A helical minibinder against a bacterial histidine triad protein

The starting design is a 63-residue minibinder that lays two helices against a bacterial histidine triad (HIT) protein, on a surface made largely of loops. The structures and binding effects described here are all inferred by computation, not observed in experiments.

Target sequence: MPQDCIFCQIVAGRAYAERLCETDRVMAFLDIAPVHYGHALVIPKAHFETFLDLPDELWLEMGQVSRRLALALQKTLYARGFNLGMNNYEAAGQVVFHAHLHVIPRYVDDGLQLFPQGLYRGQDMASVARQLRQTLGNL

Starting binder sequence: MTRKERRLADLFGMHLRHREIAAGVRAEIRREGPSDKLEGFLLYAESMAARYLRNFRRVRAAN

Folding the sequences together gives this model.
């Protein structure tokens, strides 16, 4: 367990977080700088840096915990929607390189727009799709 | 504003937000005295503030 990882320190009890629930391999706790009250993080207890590093069964367990949290947010804080998301790598805003799934409660007219949108030009959409399908066929 | 400038602003904003959280925890320690919980929470907030500042500096220095 890397000693300079703040999420590993939380798992070990060396740093404090408001824990919500845990399993043998997964822990959930409140984000200290929430989008809305109840914004939670779901992490593996073992140190994996990104979504791409997670074993399949661990990713499934993190999903099960996040579903339980979403139901609890709905019942406790009356959330009308949810965002589930991971920031993977610096380009997507990851600053702690310990995989963490955000569970963010959302409300009608809450003023948040997470993903600005663009447009494809010309034949670019079809070209991108062909290139992606080719790559996916070789994985 | 460029994508780099937006990224820098976001990183520094998150640094400042976590500094504000840390300051609030220090004030609570002054009011209530230290505890394992409060000192652990301070460690969390200060670690995040430092990480956002480190990443801000790294992105700023990159060309």

The binder's second helix supplies most of the interface. Its Tyr44 sits among the target's Phe7, Ile10, Ala17, Phe29 and Ile32. To one side, binder Lys37, Gly40 and Phe41 gather around target Tyr16; to the other, binder Met48, Tyr52 and Asn55 meet the target loop bearing Val95 and Val96. From the first helix, His18 and Ile21 rest against target Ile32 and Ala33. Each trial makes one replacement in the current lead, the best binder so far, and is judged against it.

The first trial, K37V, brings a large predicted loss. Lys37 lies against target Tyr16 and forms a salt bridge with target Glu18, whereas the valine variant cannot be placed reliably on the target. A short, uncharged side chain presumably lacks both the reach and the charge that this site favors. The starting design remains the lead.

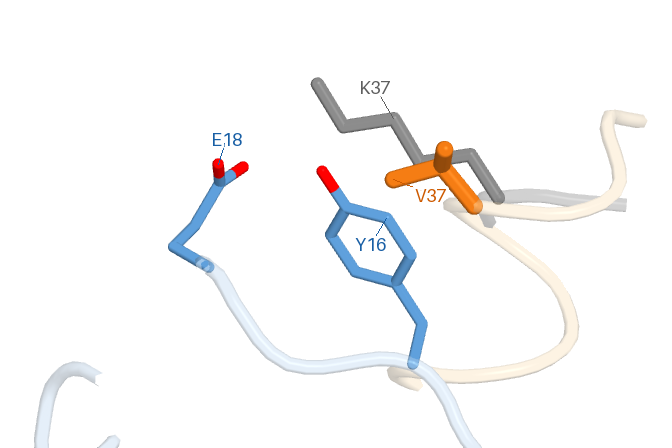
K37V laid onto the earlier design's pose near target Tyr16 and Glu18, with the old side chain in gray, the new one in orange and target residues in blue. In every panel, a dashed line is a polar contact in that particular model; the text follows the consensus of the predictions, so the two can differ.

A45Y comes out far behind in the prediction. Ala45 only grazes target Ile32, and with tyrosine in its place no dependable binding arrangement emerges. The likely difficulty is space, since a residue that makes little contact may still occupy a gap too narrow for an aromatic ring.

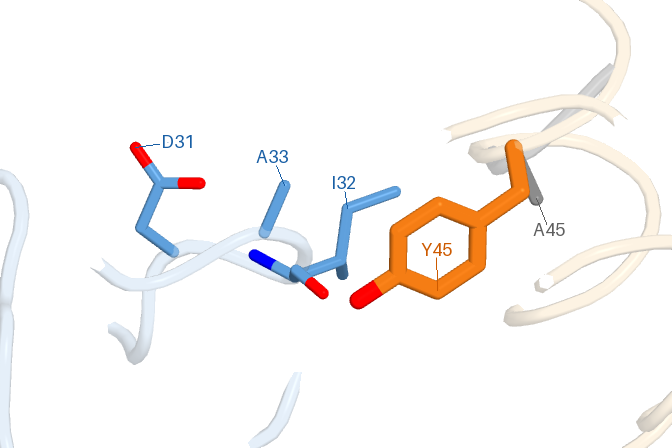
A45Y superimposed on the earlier design's pose, beside target Asp31, Ile32 and Ala33.

With N55A, the result is a large predicted gain. Asn55 rests against target Val95, while alanine only brushes it, and farther along the helix binder Phe41 picks up contact with target Glu18. Removing a polar amide from beside a hydrophobic side chain may spare the cost of stripping away its water, or may let the helix settle better. This variant becomes the current lead.

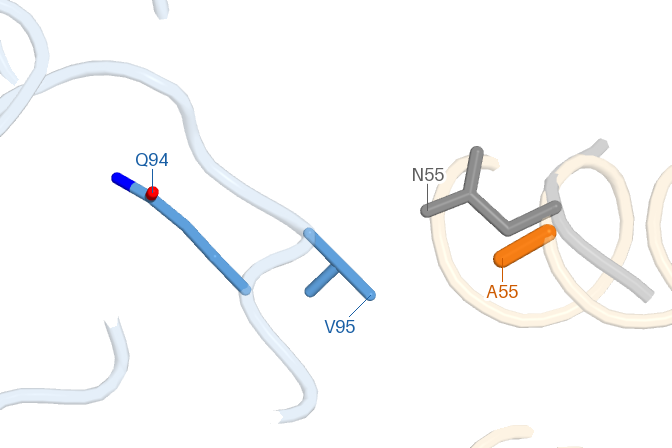
N55A beside target Gln94 and Val95.

D10Y comes out ahead in the prediction. Neither aspartate nor tyrosine at this first-helix position keeps a stable contact with the target, so the contacts do not explain the gain. The replacement is carried forward along with N55A.

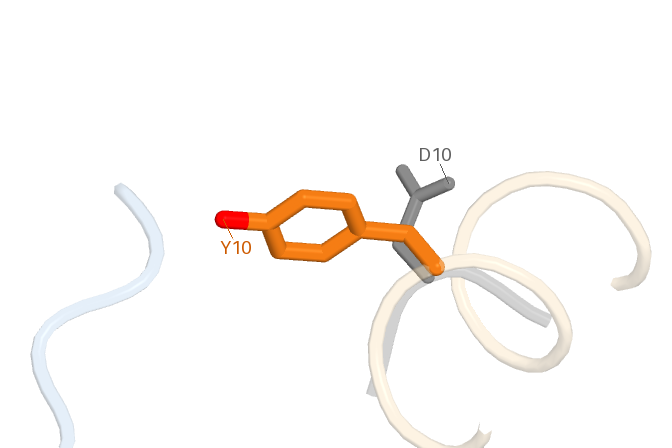
D10Y, with no target residue near enough to be drawn.

The replacement I21V leaves the prediction about where it was. Valine, like isoleucine, lies against target Ile32 and Ala33. A slightly smaller branched hydrophobic side chain appears sufficient to cover this part of the loop, but it offers no advantage, and the lead keeps Ile21.

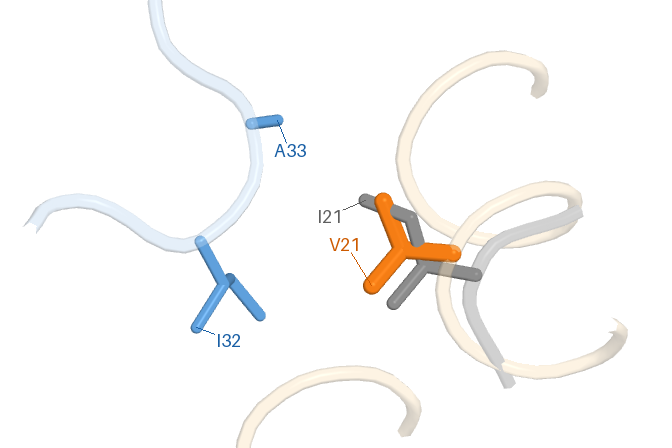
I21V against target Ile32 and Ala33.

Y52E gives a predicted loss. Tyr52 leans on target Val95, which glutamate scarcely reaches, and neighboring binder Arg51 also loses the contact it has with that valine in the current lead. A charged carboxylate is probably a poor substitute for a broad ring over a nonpolar surface. Tyr52 stays.

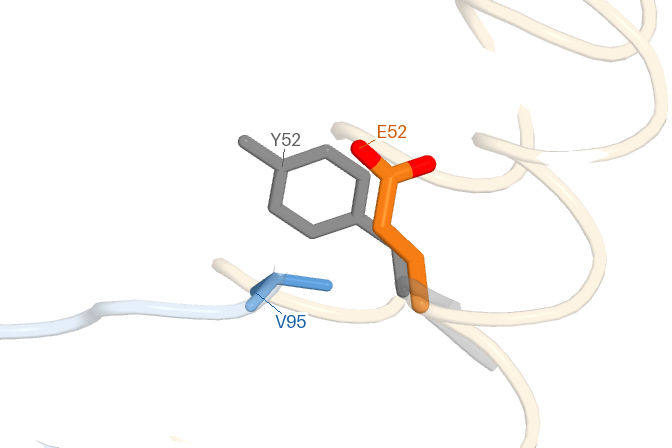
Y52E next to target Val95.

F41Y comes out about level with the current lead. The ring still meets target Tyr16, Glu18 and Ile32, and the added hydroxyl makes a hydrogen bond to Glu18, while binder Arg51 loses contact with target Val95. A new hydrogen bond need not improve predicted binding, since both partners give up bonds to water to form it. Phenylalanine is retained.

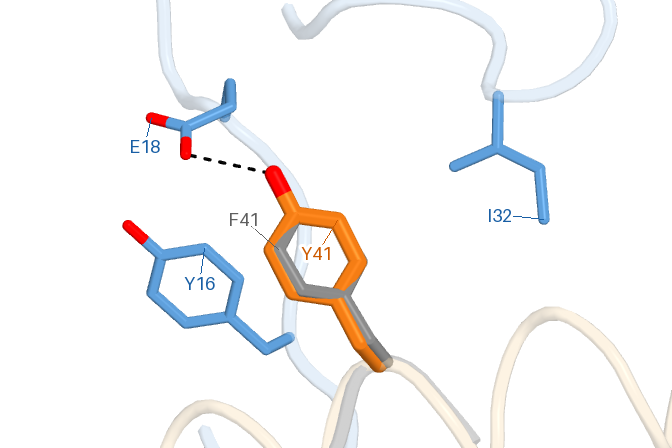
F41Y among target Tyr16, Glu18 and Ile32.

For S47F, the prediction is essentially unchanged. Serine touches target Ile6, and phenylalanine reaches both Ile6 and Asp4. Binder Tyr44 also gains contact with Ile6, but binder Arg51 loses its hydrogen bond to the backbone of Asp4. These changes may offset one another, and the replacement is not kept.

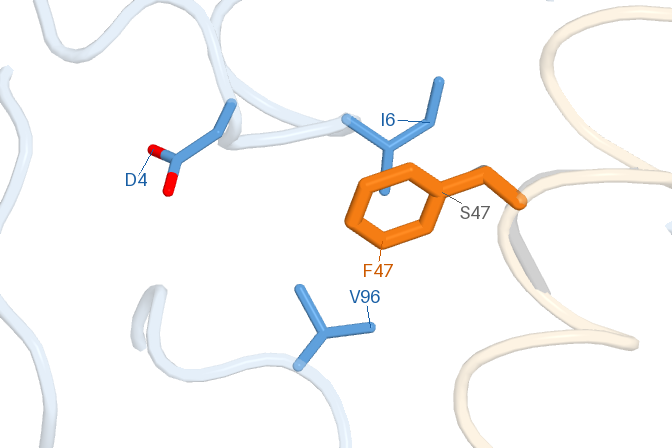
S47F with target Asp4, Ile6 and Val96.

R51L yields a predicted gain. Arg51 donates a hydrogen bond to the backbone of target Asp4 and lies against target Val95 and Val96. Leucine only skims those valines and target Ile6, and binder Phe41 loses contact with target Ile32, so the gain comes despite sparser contact. One possible reason is that a compact, helix-favoring hydrocarbon suits these nonpolar surroundings better than a flexible, charged side chain. R51L joins N55A and D10Y in the current lead.

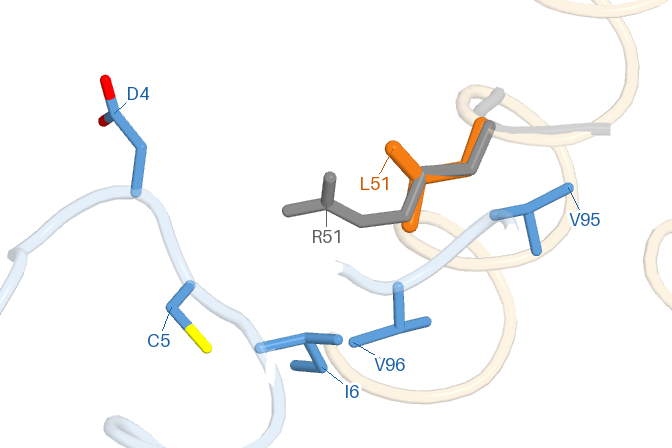
R51L near target Asp4, Cys5, Ile6, Val95 and Val96.

R58I makes no appreciable difference to the prediction. In the current lead Arg58 forms a salt bridge with target Glu90, while isoleucine has no lasting contact with the target. The ion pair seems to contribute little, as is common where water competes for the charges. The lead keeps its arginine.

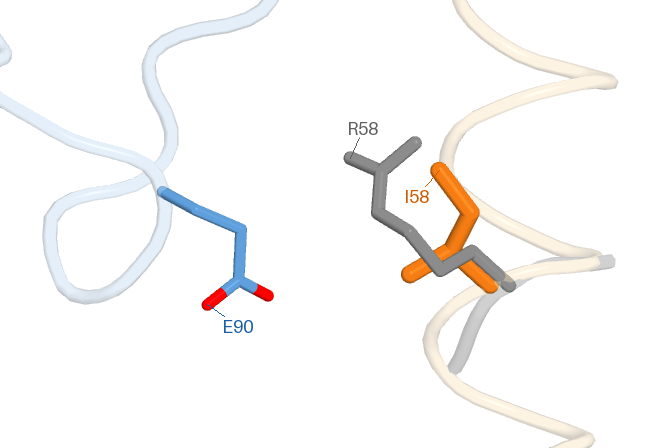
R58I and target Glu90.

Neither a predicted gain nor a loss follows from Y52F. Both rings rest on target Val95, so the hydroxyl appears dispensable. Together with the glutamate result, this suggests that the useful part of Tyr52 is its nonpolar ring. The lead is unchanged.

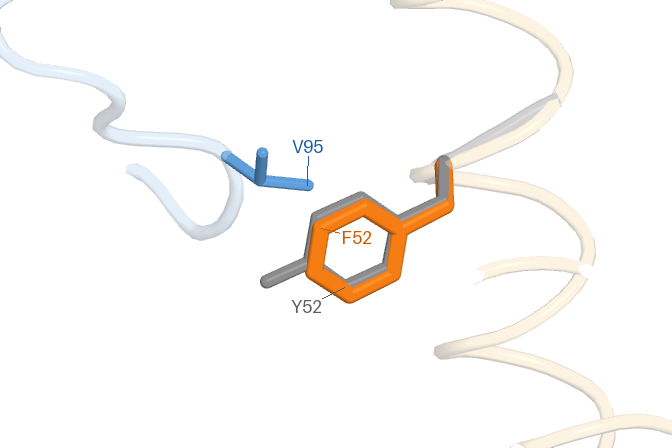
Y52F against target Val95.

Y44R falls behind in the prediction. Arginine keeps tyrosine's contacts with target Ile10, Phe29 and Ile32, adds Ile6, and forms hydrogen bonds to the backbone of target Tyr16 and Leu30, but it gives up Phe7 and Ala17. Binder Phe41 meanwhile trades target Glu18 for Ile32. The new bonds probably cannot repay the cost of putting a charge into a hydrophobic pocket and removing the ring that fills it. Tyr44 is retained.

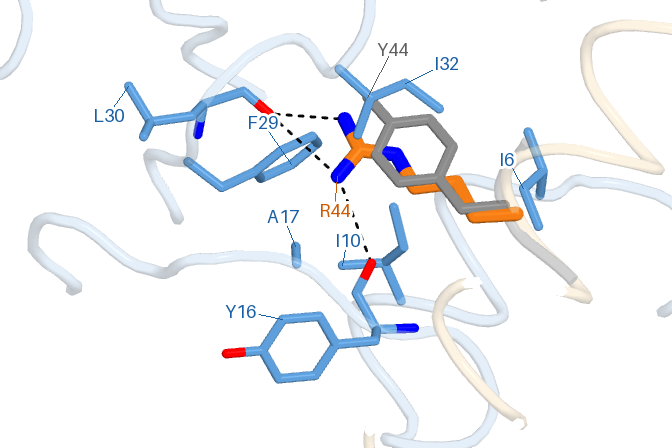
Y44R among target Ile6, Ile10, Tyr16, Ala17, Phe29, Leu30 and Ile32.

With F41W, the prediction holds steady. Tryptophan meets target Tyr16 and Glu18, just as phenylalanine does in the current lead, and its larger ring finds no additional partner. The site apparently accepts any of the three aromatic side chains tried, and Phe41 stays.

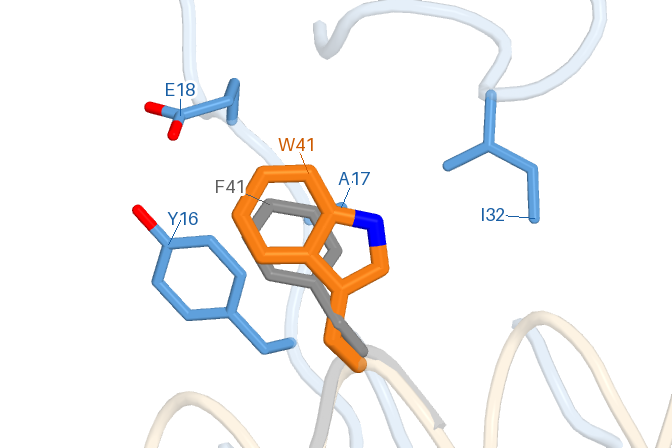
F41W beside target Tyr16, Ala17, Glu18 and Ile32.

R7K comes out roughly even with the current lead and is not adopted. Arg7, on the first helix, forms a salt bridge with target Glu90, whereas lysine keeps the positive charge but makes only glancing contact. As at binder position 58, an individual ion pair with Glu90 seems to matter little.

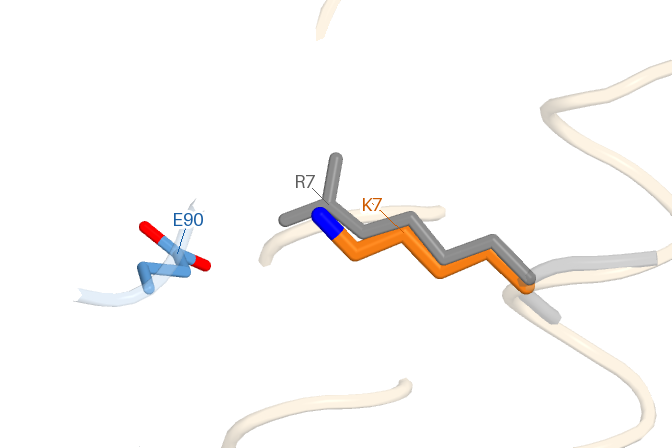
R7K and target Glu90.

The prediction for H18L is much the same as for the current lead. Histidine touches target Ile32 and Ala33, while leucine keeps only Ala33. The imidazole ring therefore does not seem essential, perhaps because leucine offers comparable cover for the loop. His18 remains.

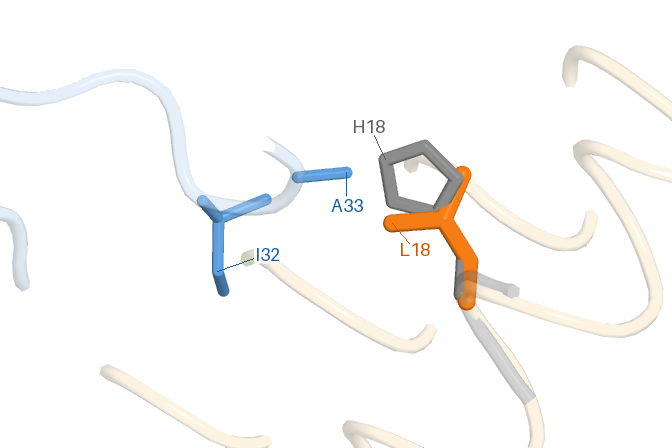
H18L next to target Ile32 and Ala33.

G24D produces no clear predicted change. Neither residue at this first-helix position engages the target consistently, which may be why an added side chain and negative charge are tolerated. The lead keeps glycine.

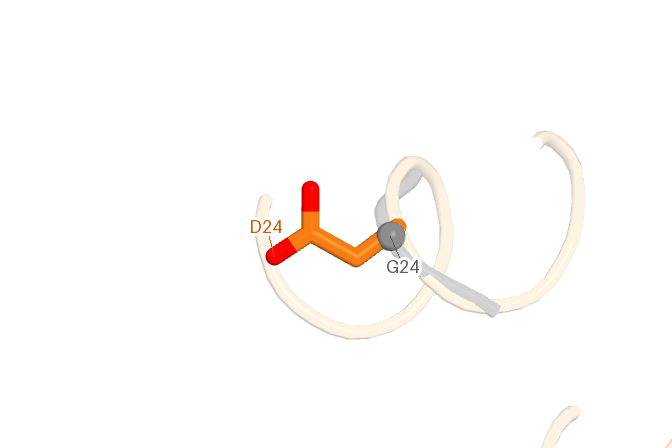
G24D, with no target residue within drawing range.

A45N results in a large predicted loss. Asparagine, like alanine, only grazes target Ile32, but contacts shift elsewhere. Binder His18 loses target Ala33, and binder Ile21 loses both Ile32 and Ala33, although binder Phe41 regains Ile32. The larger side chain may push the first helix away from this loop. Crowding would account for both the asparagine and the tyrosine results, and Ala45 stays.

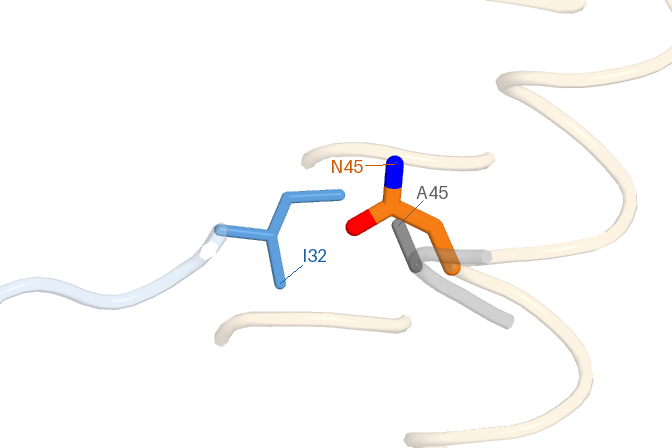
A45N beside target Ile32.

V59H is about neutral in the prediction. Val59, near the end of the second helix, has only marginal contact with target Glu90, and histidine has no persistent partner. Binder Phe41 regains contact with target Ile32 without evident benefit, and the replacement is not carried forward.

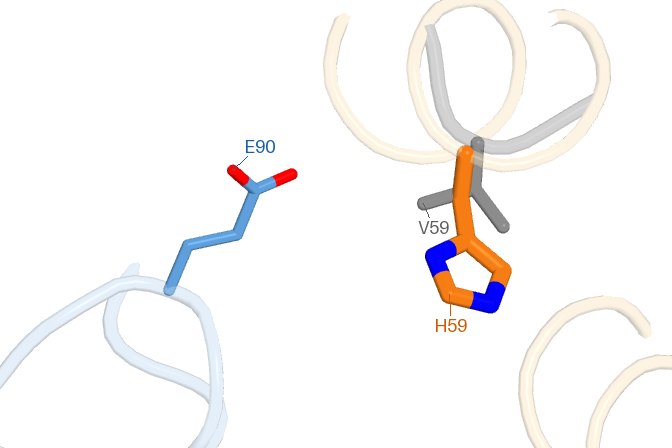
V59H near target Glu90.

The best design overall carries D10Y, R51L and N55A. It comes out far ahead of the starting design in the prediction, and its interface is modelled with confidence.

Final binder sequence: MTRKERRLAYLFGMHLRHREIAAGVRAEIRREGPSDKLEGFLLYAESMAALYLRAFRRVRAAN

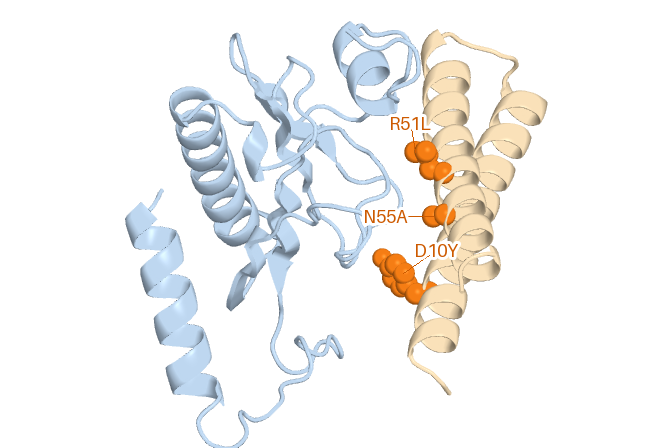
The whole final complex, with the target in pale blue, the binder in pale orange and the side chains changed by D10Y, R51L and N55A as orange spheres.

For this target, the predictions favor a binder whose second helix places Tyr44 in the hydrophobic pocket of target Phe7, Ile10, Ala17, Phe29 and Ile32, with a residue as small as alanine beside it at position 45. They favor Lys37 reaching across target Tyr16 to Glu18, and tyrosine or phenylalanine at binder position 52 over target Val95. Near that valine, leucine at binder position 51 and alanine at 55 are preferred to arginine and asparagine. Tyrosine is also preferred to aspartate at binder position 10, for no reason apparent in the contacts.

Phenylalanine, tyrosine and tryptophan serve about equally at binder position 41, and positions 18 and 21 accept modest hydrophobic side chains against the target's Ile32 and Ala33 loop. The backbone hydrogen bond from binder Gly40 to target Tyr16 and the packing of binder Leu43 and Met48 persist in the final model but are untested. Neither salt bridge to target Glu90 appears necessary on its own. The choices that the predictions count against are added bulk at binder position 45, a short uncharged residue such as valine at 37, and a charged side chain in place of the ring at 44 or 52.